User: What surface does this nanobody cover on its target, a DUF493 domain-containing protein from Oceanispirochaeta?

Target: MKKNKIAYPCTWSFRAIGINKEDMIRDIKIIMASRKYELKDANKKGKYLSLNLSLWVHSEIERNGIFNTIKSCDSVTVVL

Starting nanobody: QVQLQESGGGLVQPGGSLRLSCAASGSTSSIRIMGWYRQAPGKQRELVAAIFKRGYKNYADSVKGRFTISRDNAKNTVYLQMNSLKPEDTAVYYCTAYISGSPDPYWGQGTQVTVSS

Co-folded model of the target and the binder:
């Protein structure tokens, strides 16, 4: 099987999962600062809801940095 | 239910430094984020710096390397150390606090920072 290989730069999507949509939206806006991004509602399951965050990333280091930053938000239970 | 009190603003020459403080009182255990916004005359209010409960710090690009946000959890106080100040940093600086489940942040009254020769 071929190895999966990510060519940078590219658009990358993260899924943020939490309980309070408005808190997640505010936290994401703050951590994105001046970065351009798209934020879309995704599914709900019970008390949990998801947001899809999409943005242009220039490297695996940047992608992983953004992942860890989203993970640092109190409003986010899980980031995928 | 949260009150914010800013201090530390003033007049300073270019290249100088100021340290802003913001003390939070009231129902402070539910604060998720504290931060600073600024508004210059004729411009929109913009984020300067924010600090999350878990310690993550975020800065506007225009202040990175010059400003440092910090927090004293025992005093529920955040600080903004502003170094290498420029005339374009002149603005009213507002402390903010974002609370769990609240639709809007709490705002302080603002403190004037003026950078001028």
């Amino acid at each position: 099987m071929k190895k999966n290989k990510i060519a940078y730069p590219c658009t990358w999507s993260f899924r943020a999962i939490g309980i309070n949509k408005e808190d997640m939206i505010r936290d994401i806006k703050i951590i994105m600062a001046s970065r351009k991004y798209e934020l879309k509602d995704a599914n709900k399951k019970g008390k949990y809801l998801s947001l899809n965050l999409s943005l242009w990333v220039h490297s695996e280091i940047e992608r992983n940095g953004i992942f860890n930053t989203i993970k640092s938000c109190d409003s986010v239970t899980v980031v995928l | 239910q949260v009150q914010l009190q800013e201090s530390g603003g003033g007049l300073v020459q270019p290249g100088g430094s100021l340290r802003l403080s913001c003390a939070a009182s009231g129902s402070t255990s539910s604060i998720r984020i504290m931060g600073w916004y600024r508004q210059a005359p004729g411009k929109q209010r913009e984020l300067v710096a924010a600090i999350f409960k878990r310690g993550y710090k975020n800065y506007a690009d225009s202040v990175k390397g010059r400003f440092t946000i910090s927090r004293d959890n025992a005093k529920n106080t955040v600080y903004l150390q502003m170094n290498s100040l420029k005339p374009e940093d002149t603005a009213v600086y507002y402390c903010t606090a974002y609370i769990s489940g609240s639709p809007d942040p709490y705002w302080g009254q603002g403190t004037q920072v003026t950078v001028s020769s």

Advisor: It covers a helical face where the target's charged Asp23, Arg26 and Asp27 lead into the hydrophobic Ile30 and Ile31. Alongside lie Thr69, on another helix, and a loop bearing Cys73 and Asp74. Numbering runs sequentially along each chain, with no antibody scheme. All structures and binding effects here are model predictions, so experiments could tell a different story.

Each design is compared with the baseline, the best so far, and a change carries forward only if it improves on that.

User: What happens with Arg54 to Ile, in the binder's CDR2?

Advisor: Arg54 forms a salt bridge with target Asp74 and hydrogen bonds to the backbone of Lys71 and Cys73. Predicted affinity decreases, and no reliable pose emerges. Isoleucine has neither charge nor side-chain donors, so it probably cannot hold this loop.

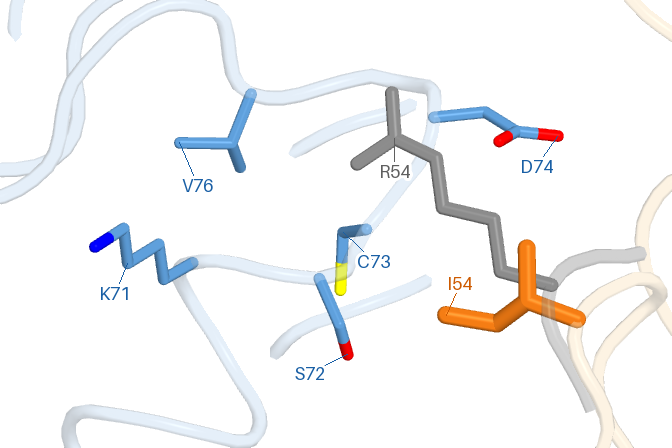
Arg54 to Ile near target Lys71, Cys73 and Asp74, with the old side chain gray, the new one orange and target residues blue. These views use one predicted model apiece and draw its polar contacts as dashes; only those that persist from model to model count as bonds in the text.

User: And Phe52 to Lys, in the same CDR?

Advisor: Phe52 rests against target Asp27, Ile30, Ile31 and Cys73. With lysine, predicted affinity decreases sharply and the binder's placement becomes uncertain. Burying a charge on this largely nonpolar patch is likely costly, even with Asp27 nearby.

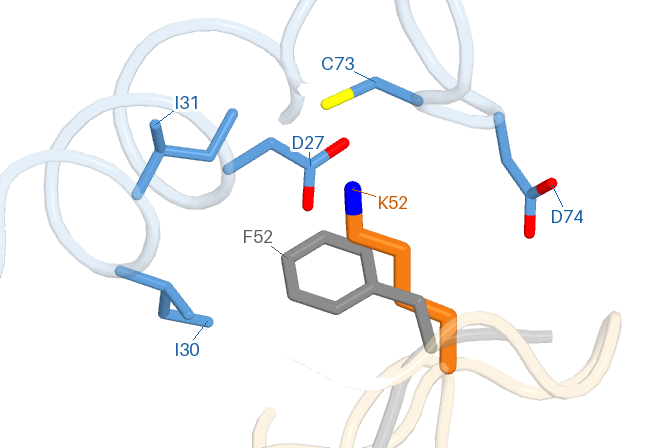
Phe52 to Lys, with target Asp27, Ile30, Ile31 and Cys73.

User: What about Ile33 to Lys, in CDR1?

Advisor: Ile33 leans on target Ile30. The result is a large decrease in predicted affinity, with no dependable pose. A charged side chain presumably makes a poor neighbor for that isoleucine.

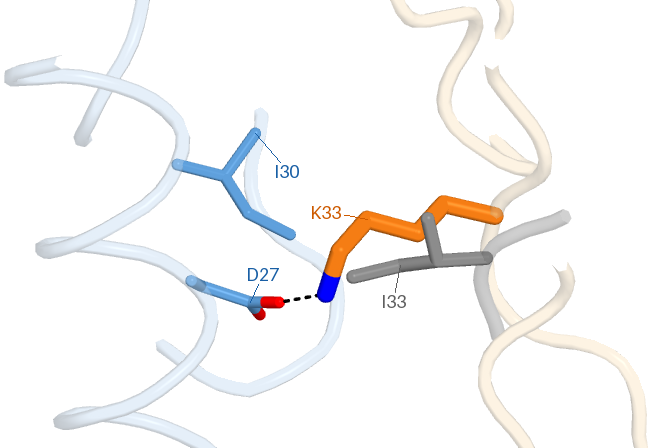
Ile33 to Lys beside target Asp27 and Ile30.

User: Suppose Arg32 to Lys is paired with Gly101 to Thr.

Advisor: Arg32, in CDR1, makes salt bridges with target Asp23 and Asp27 while sitting near the like-charged Arg26. The backbone of Gly101, in CDR3, hydrogen bonds to Asp23. Predicted affinity decreases steeply, and the pose is unresolved. Lysine may bridge the acids less well, or threonine may crowd the loop; this design cannot separate the two.

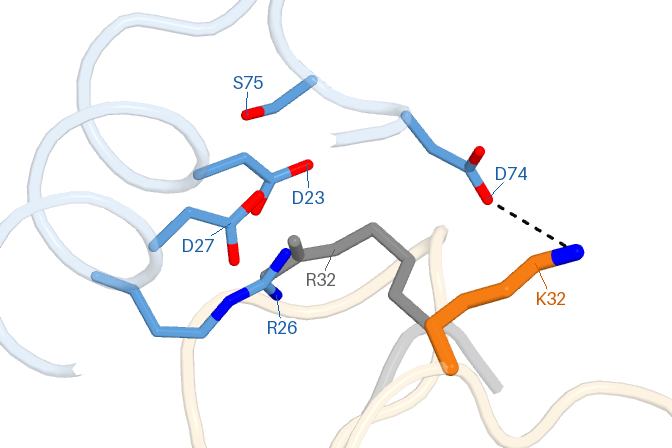
Arg32 to Lys, with target Asp23, Arg26 and Asp27.

User: How does Asn58 to Tyr fare?

Advisor: Asn58, in CDR2, hydrogen bonds to the backbone of target Ile30. Predicted affinity is about the same, so asparagine stays. The tyrosine lies against target Ile30 and Ala33, and binder Leu47 also reaches Ile30, but binder Ile33 and Ser102 lose their contacts. The gains and losses may cancel.

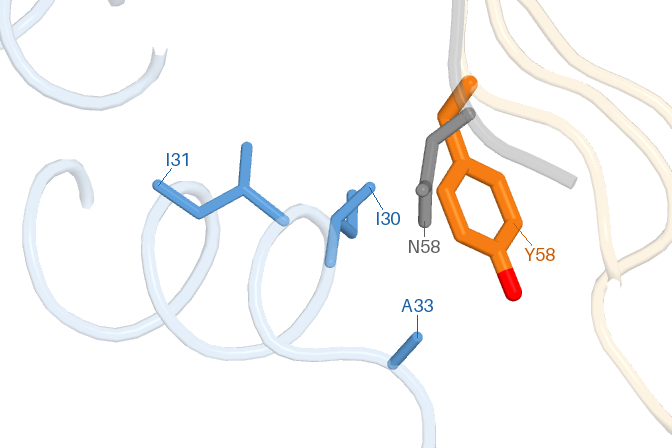
Asn58 to Tyr near target Ile30, Ile31 and Ala33.

User: What if Phe52 to Lys comes with Asn58 to Leu?

Advisor: These replace the ring on the target's hydrophobic patch and the hydrogen bond to its Ile30 backbone. Predicted affinity decreases greatly, leaving no trustworthy pose. Lys52 does that alone, so little can be learned about Leu58.

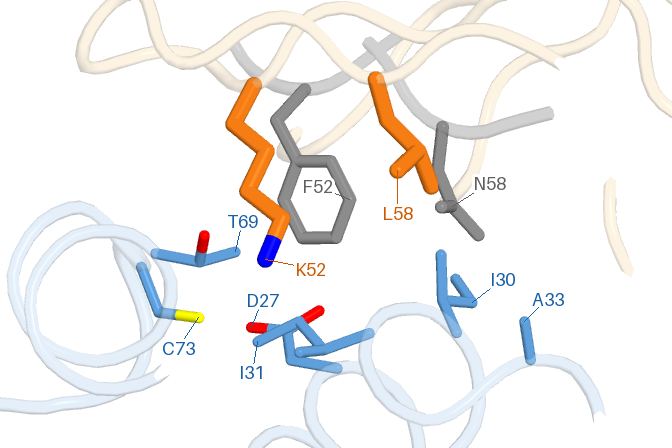
Phe52 to Lys and Asn58 to Leu, with target Asp27, Ile30, Ile31 and Ala33.

User: And Phe52 to Tyr?

Advisor: This adds a hydroxyl to the ring that meets target Asp27, Ile30, Ile31 and Cys73. There is a large decrease in predicted affinity, and the binder has no clear placement. As with lysine, the patch seems to reject a polar tip, and space may be tight too.

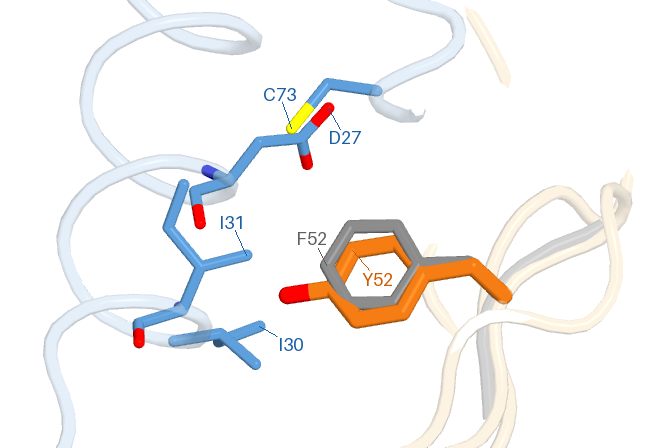
Phe52 to Tyr, laid onto the baseline's pose, with target Asp27, Ile30, Ile31 and Cys73.

User: What does Arg32 to Glu do?

Advisor: It reverses the charge that pairs with target Asp23 and Asp27. Predicted affinity decreases, with no convincing pose. Repulsion from the two aspartates probably outweighs any attraction to target Arg26.

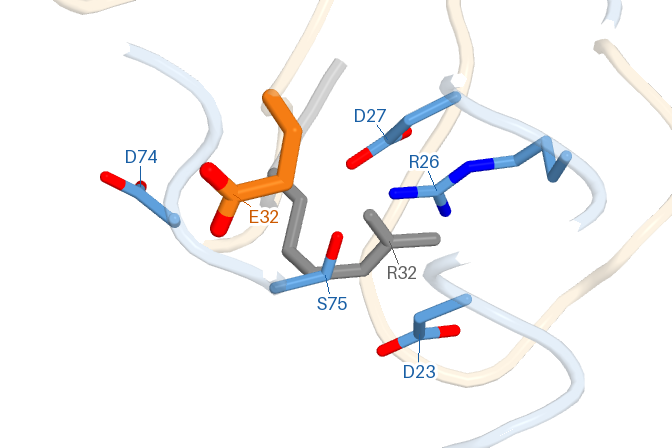
Arg32 to Glu among target Asp23, Arg26 and Asp27.

User: How about Arg54 to Ile together with Ser100 to Arg?

Advisor: Arg54 holds the target's Asp74 loop, while Ser100, in CDR3, only grazes Asp23. Predicted affinity decreases heavily, and no pose is reliable. The drop exceeds that for Ile54 alone, hinting that a bulky Arg100 adds a penalty, though there are no contacts to confirm it.

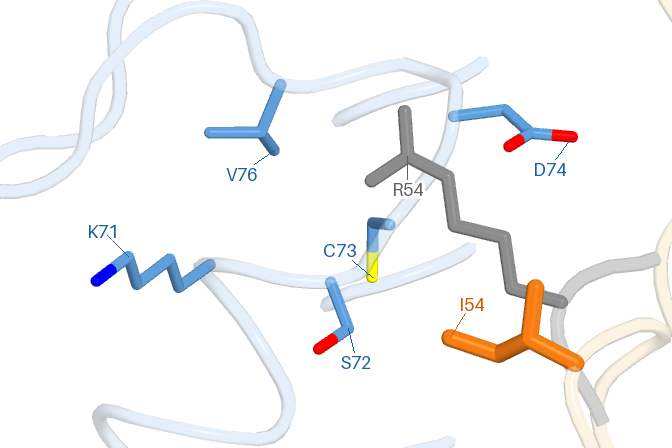
Arg54 to Ile, with target Lys71, Cys73 and Asp74.

User: And Ser102 to Arg, further along CDR3?

Advisor: Ser102 hydrogen bonds through its backbone to target Arg26. This leaves predicted affinity essentially unchanged, and serine is kept. The arginine finds no consistent partner on the target, which suggests the position contributes little in this baseline.

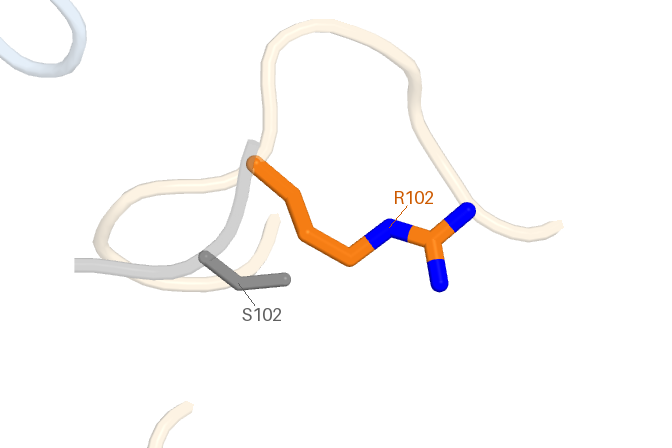
Ser102 to Arg, with no target residue close enough to be drawn.

User: What comes of Phe52 to Ser with Asn58 to Glu?

Advisor: Phe52 covers target Ile30 and Ile31, and Asn58 bonds to the Ile30 backbone. Predicted affinity decreases dramatically, and the pose is undefined. Serine would leave the patch uncovered and glutamate would put a charge beside it, so either could be responsible.

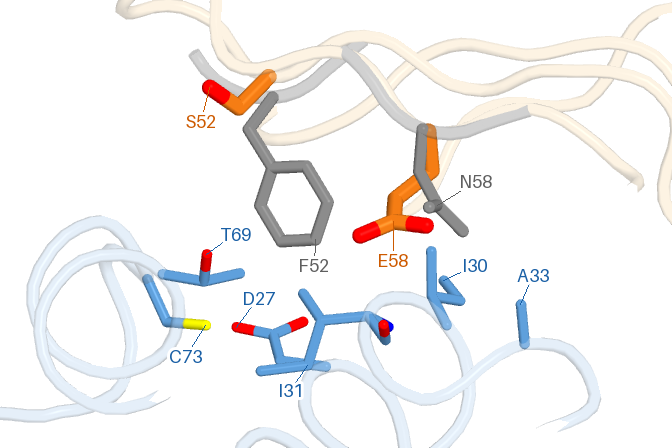
Phe52 to Ser and Asn58 to Glu, laid onto the baseline's pose, with target Asp27, Ile30, Ile31 and Ala33.

User: And Ile33 to Val with Asn58 to Asp?

Advisor: Both original residues touch target Ile30, one by packing and one by a hydrogen bond. The pair brings a large decrease in predicted affinity and no credible pose. Aspartate lacks asparagine's amide donor and adds a charge, making it a plausible cause, but the shorter valine is not ruled out.

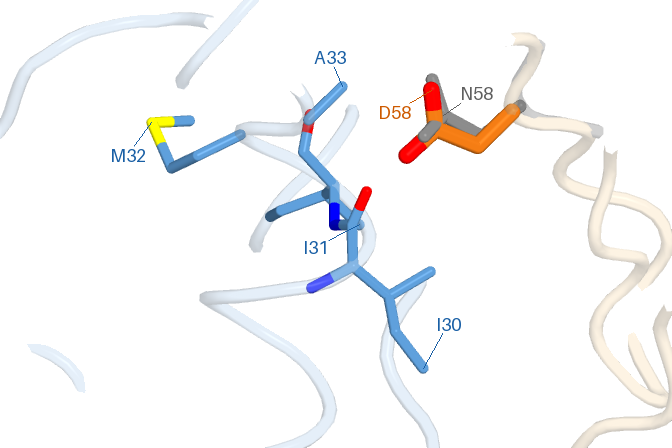
Asn58 to Asp, laid onto the baseline's pose, near target Ile30, Ile31 and Ala33.

User: What about Tyr56 to Leu, in CDR2?

Advisor: Tyr56 sits against target Ile31 and Thr69. Predicted affinity increases, and this design becomes the baseline. Leucine keeps the Thr69 contact, and the backbone of binder Lys53 gains a hydrogen bond to target Asp74. Binder Arg32 is no longer close to target Arg26, and Ser102 loses its bond to that residue. The smaller side chain may let CDR2 settle better against the target's loop.

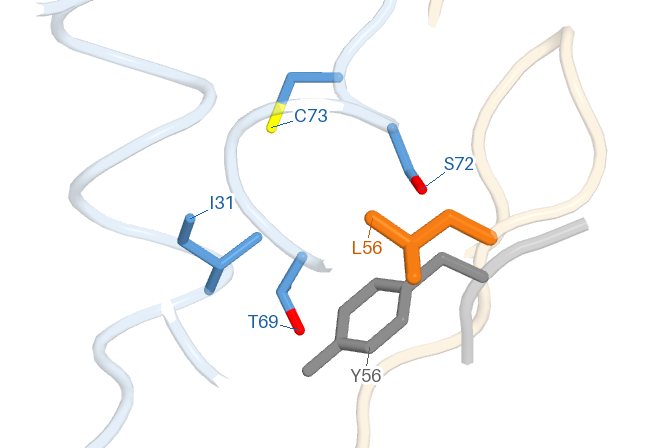
Tyr56 to Leu, with target Ile31, Thr69, Ser72 and Cys73.

User: How does Arg32 to Phe compare with that?

Advisor: Arg32 still pairs with target Asp23 and Asp27. Predicted affinity decreases by a wide margin. The ring only brushes target Arg26 and Asp74, binder Pro103 loses its hydrogen bond to Arg26, and framework Lys64 comes near the target's like-charged Arg35. As with glutamate, losing the salt bridges is a likely cause.

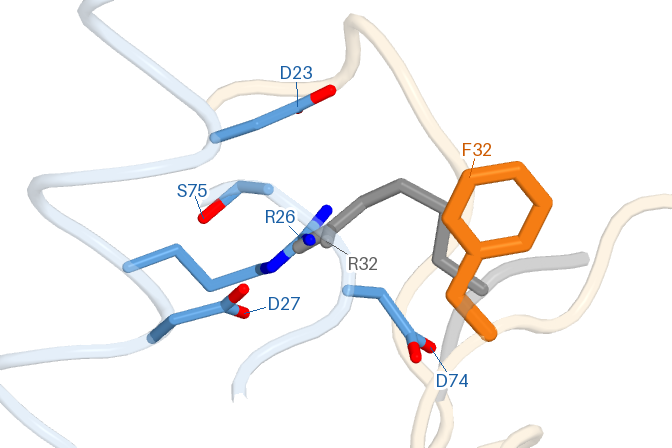
Arg32 to Phe, with target Asp23, Arg26, Asp27 and Asp74.

User: What happens with Ser100 to Gly plus Pro103 to Ile?

Advisor: In this baseline, Ser100 hydrogen bonds to target Asp23, and the Pro103 backbone to Arg26. Predicted affinity increases, so both changes carry forward. Gly100 hardly meets the target, while Ile103 packs against its Glu22. Target Arg26 gains backbone hydrogen bonds from binder Ile99 and Ser102, plus contact with Ile33, although binder Arg32 gives up its packing on Asp23 and its bridge to Asp27. A more flexible CDR3 may fit around Arg26 better, but neither change can be credited alone.

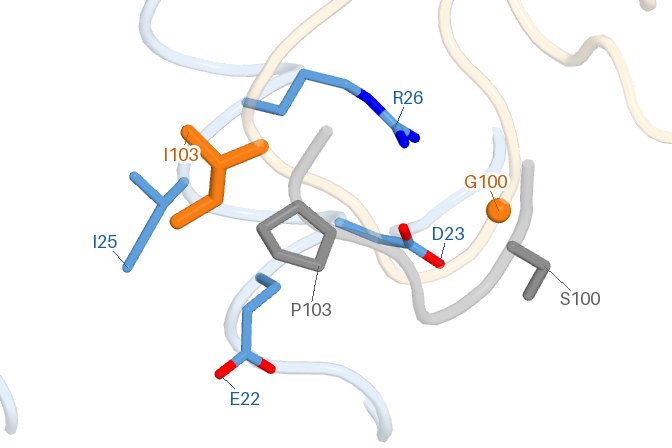
Ser100 to Gly and Pro103 to Ile, with target Glu22, Asp23, Ile25 and Arg26.

User: And Gly101 to Asn, in that loop?

Advisor: The Gly101 backbone bonds to target Asp23. With asparagine, predicted affinity decreases severely. It only skims target Asn20, Glu22, Asp23 and Arg26, while binder Ser102 loses its bond to Arg26 and Phe52 loses contact with Ile31. The loop may need glycine's small size or backbone freedom, which would also fit the earlier design containing Thr101.

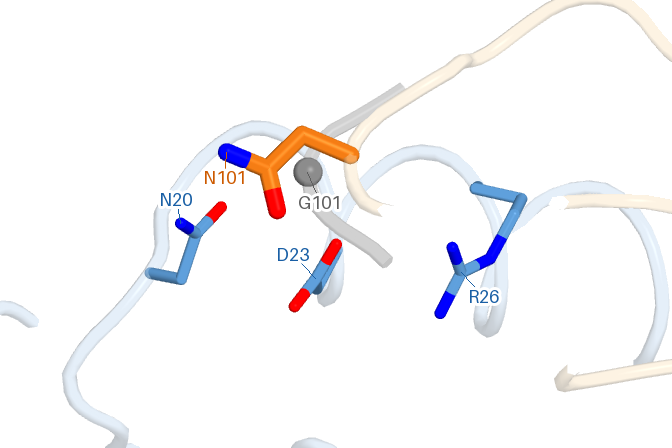
Gly101 to Asn near target Asn20, Asp23 and Arg26.

User: What does Asn58 to Tyr do on the current baseline?

Advisor: Asn58 still bonds to the backbone of target Ile30. This time predicted affinity decreases. Tyrosine touches target Ala33 but misses Ile30, so it apparently gives up the hydrogen bond for too little packing. A change that is neutral in one setting can be costly in another.

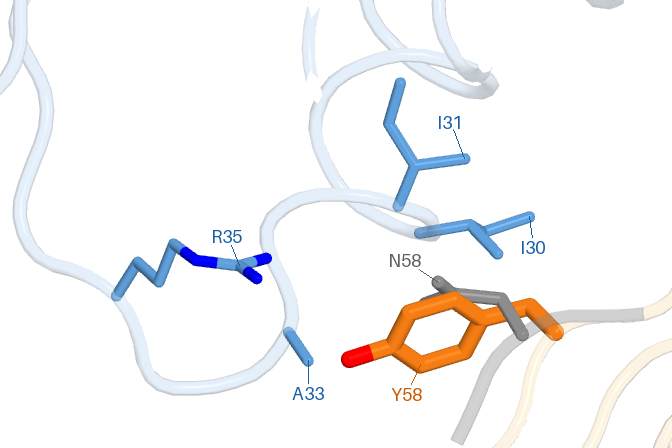
Asn58 to Tyr, with target Ile30, Ile31, Ala33 and Arg35.

User: And Asn58 to Val?

Advisor: That removes the same bond to the target's Ile30 backbone. Predicted affinity increases, and valine joins the baseline. It nestles against both Ile30 and Ile31 of the target. Compact hydrophobic packing seems to repay the lost bond better than tyrosine's large ring does.

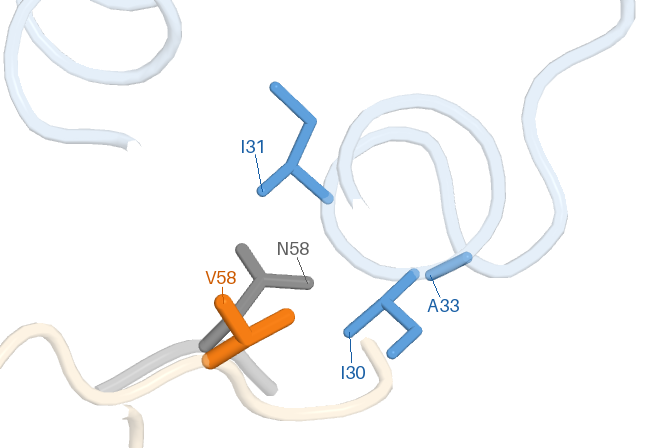
Asn58 to Val beside target Ile30, Ile31 and Ala33.

User: What about Ile33 to Val by itself?

Advisor: Ile33 now contacts target Arg26 and Ile30. Predicted affinity holds roughly steady, so isoleucine remains. Valine keeps Ile30 but loses Arg26, and binder Ile103 picks up target Ile25. That tolerance points toward Asp58 as the trouble in the earlier pair, although the baseline differs.

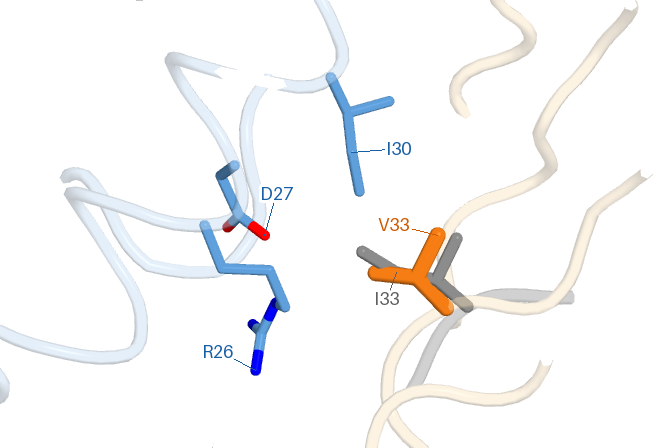
Ile33 to Val, with target Arg26, Asp27 and Ile30.

User: Which design is best overall?

Advisor: The one combining Tyr56 to Leu, Asn58 to Val, Ser100 to Gly and Pro103 to Ile. Its predicted affinity is far higher than at the start, and its modelled interface is moderately confident.

Final nanobody: QVQLQESGGGLVQPGGSLRLSCAASGSTSSIRIMGWYRQAPGKQRELVAAIFKRGLKVYADSVKGRFTISRDNAKNTVYLQMNSLKPEDTAVYYCTAYIGGSIDPYWGQGTQVTVSS

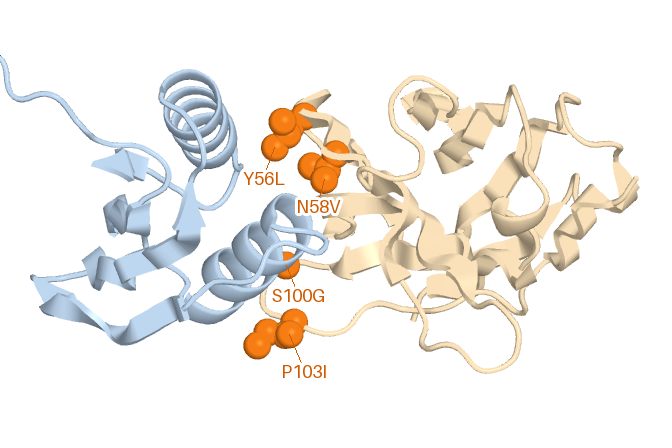
The whole final complex, with the target pale blue, the binder pale orange and side chains that differ from the start as orange spheres.

User: So what does this target want from a binder?

Advisor: The predictions favor a nonpolar cover over target Ile30 and Ile31. On the binder, that means phenylalanine at 52, compact valine at 58 and isoleucine or valine at 33, with Leu47 and Tyr98 also touching Ile30. Beside these, leucine is preferred to tyrosine at 56, where it meets target Thr69, Ser72 and Cys73.

At the polar edges, they favor binder Arg54 for target Asp74 and the Cys73 backbone, and a CDR3 whose backbone bonds to target Asp23 and Arg26, with Gly101 retained and Gly100 and Ile103 taken as a pair. Binder Arg32 is worth keeping too, since every design replacing it fares worse, though it is not among the final interface contacts.

They argue against lysine at binder positions 33 and 52, even an added hydroxyl at 52, a bulky ring or probably an acid at 58, a side chain at 101, and the loss of positive charge at 32 or 54.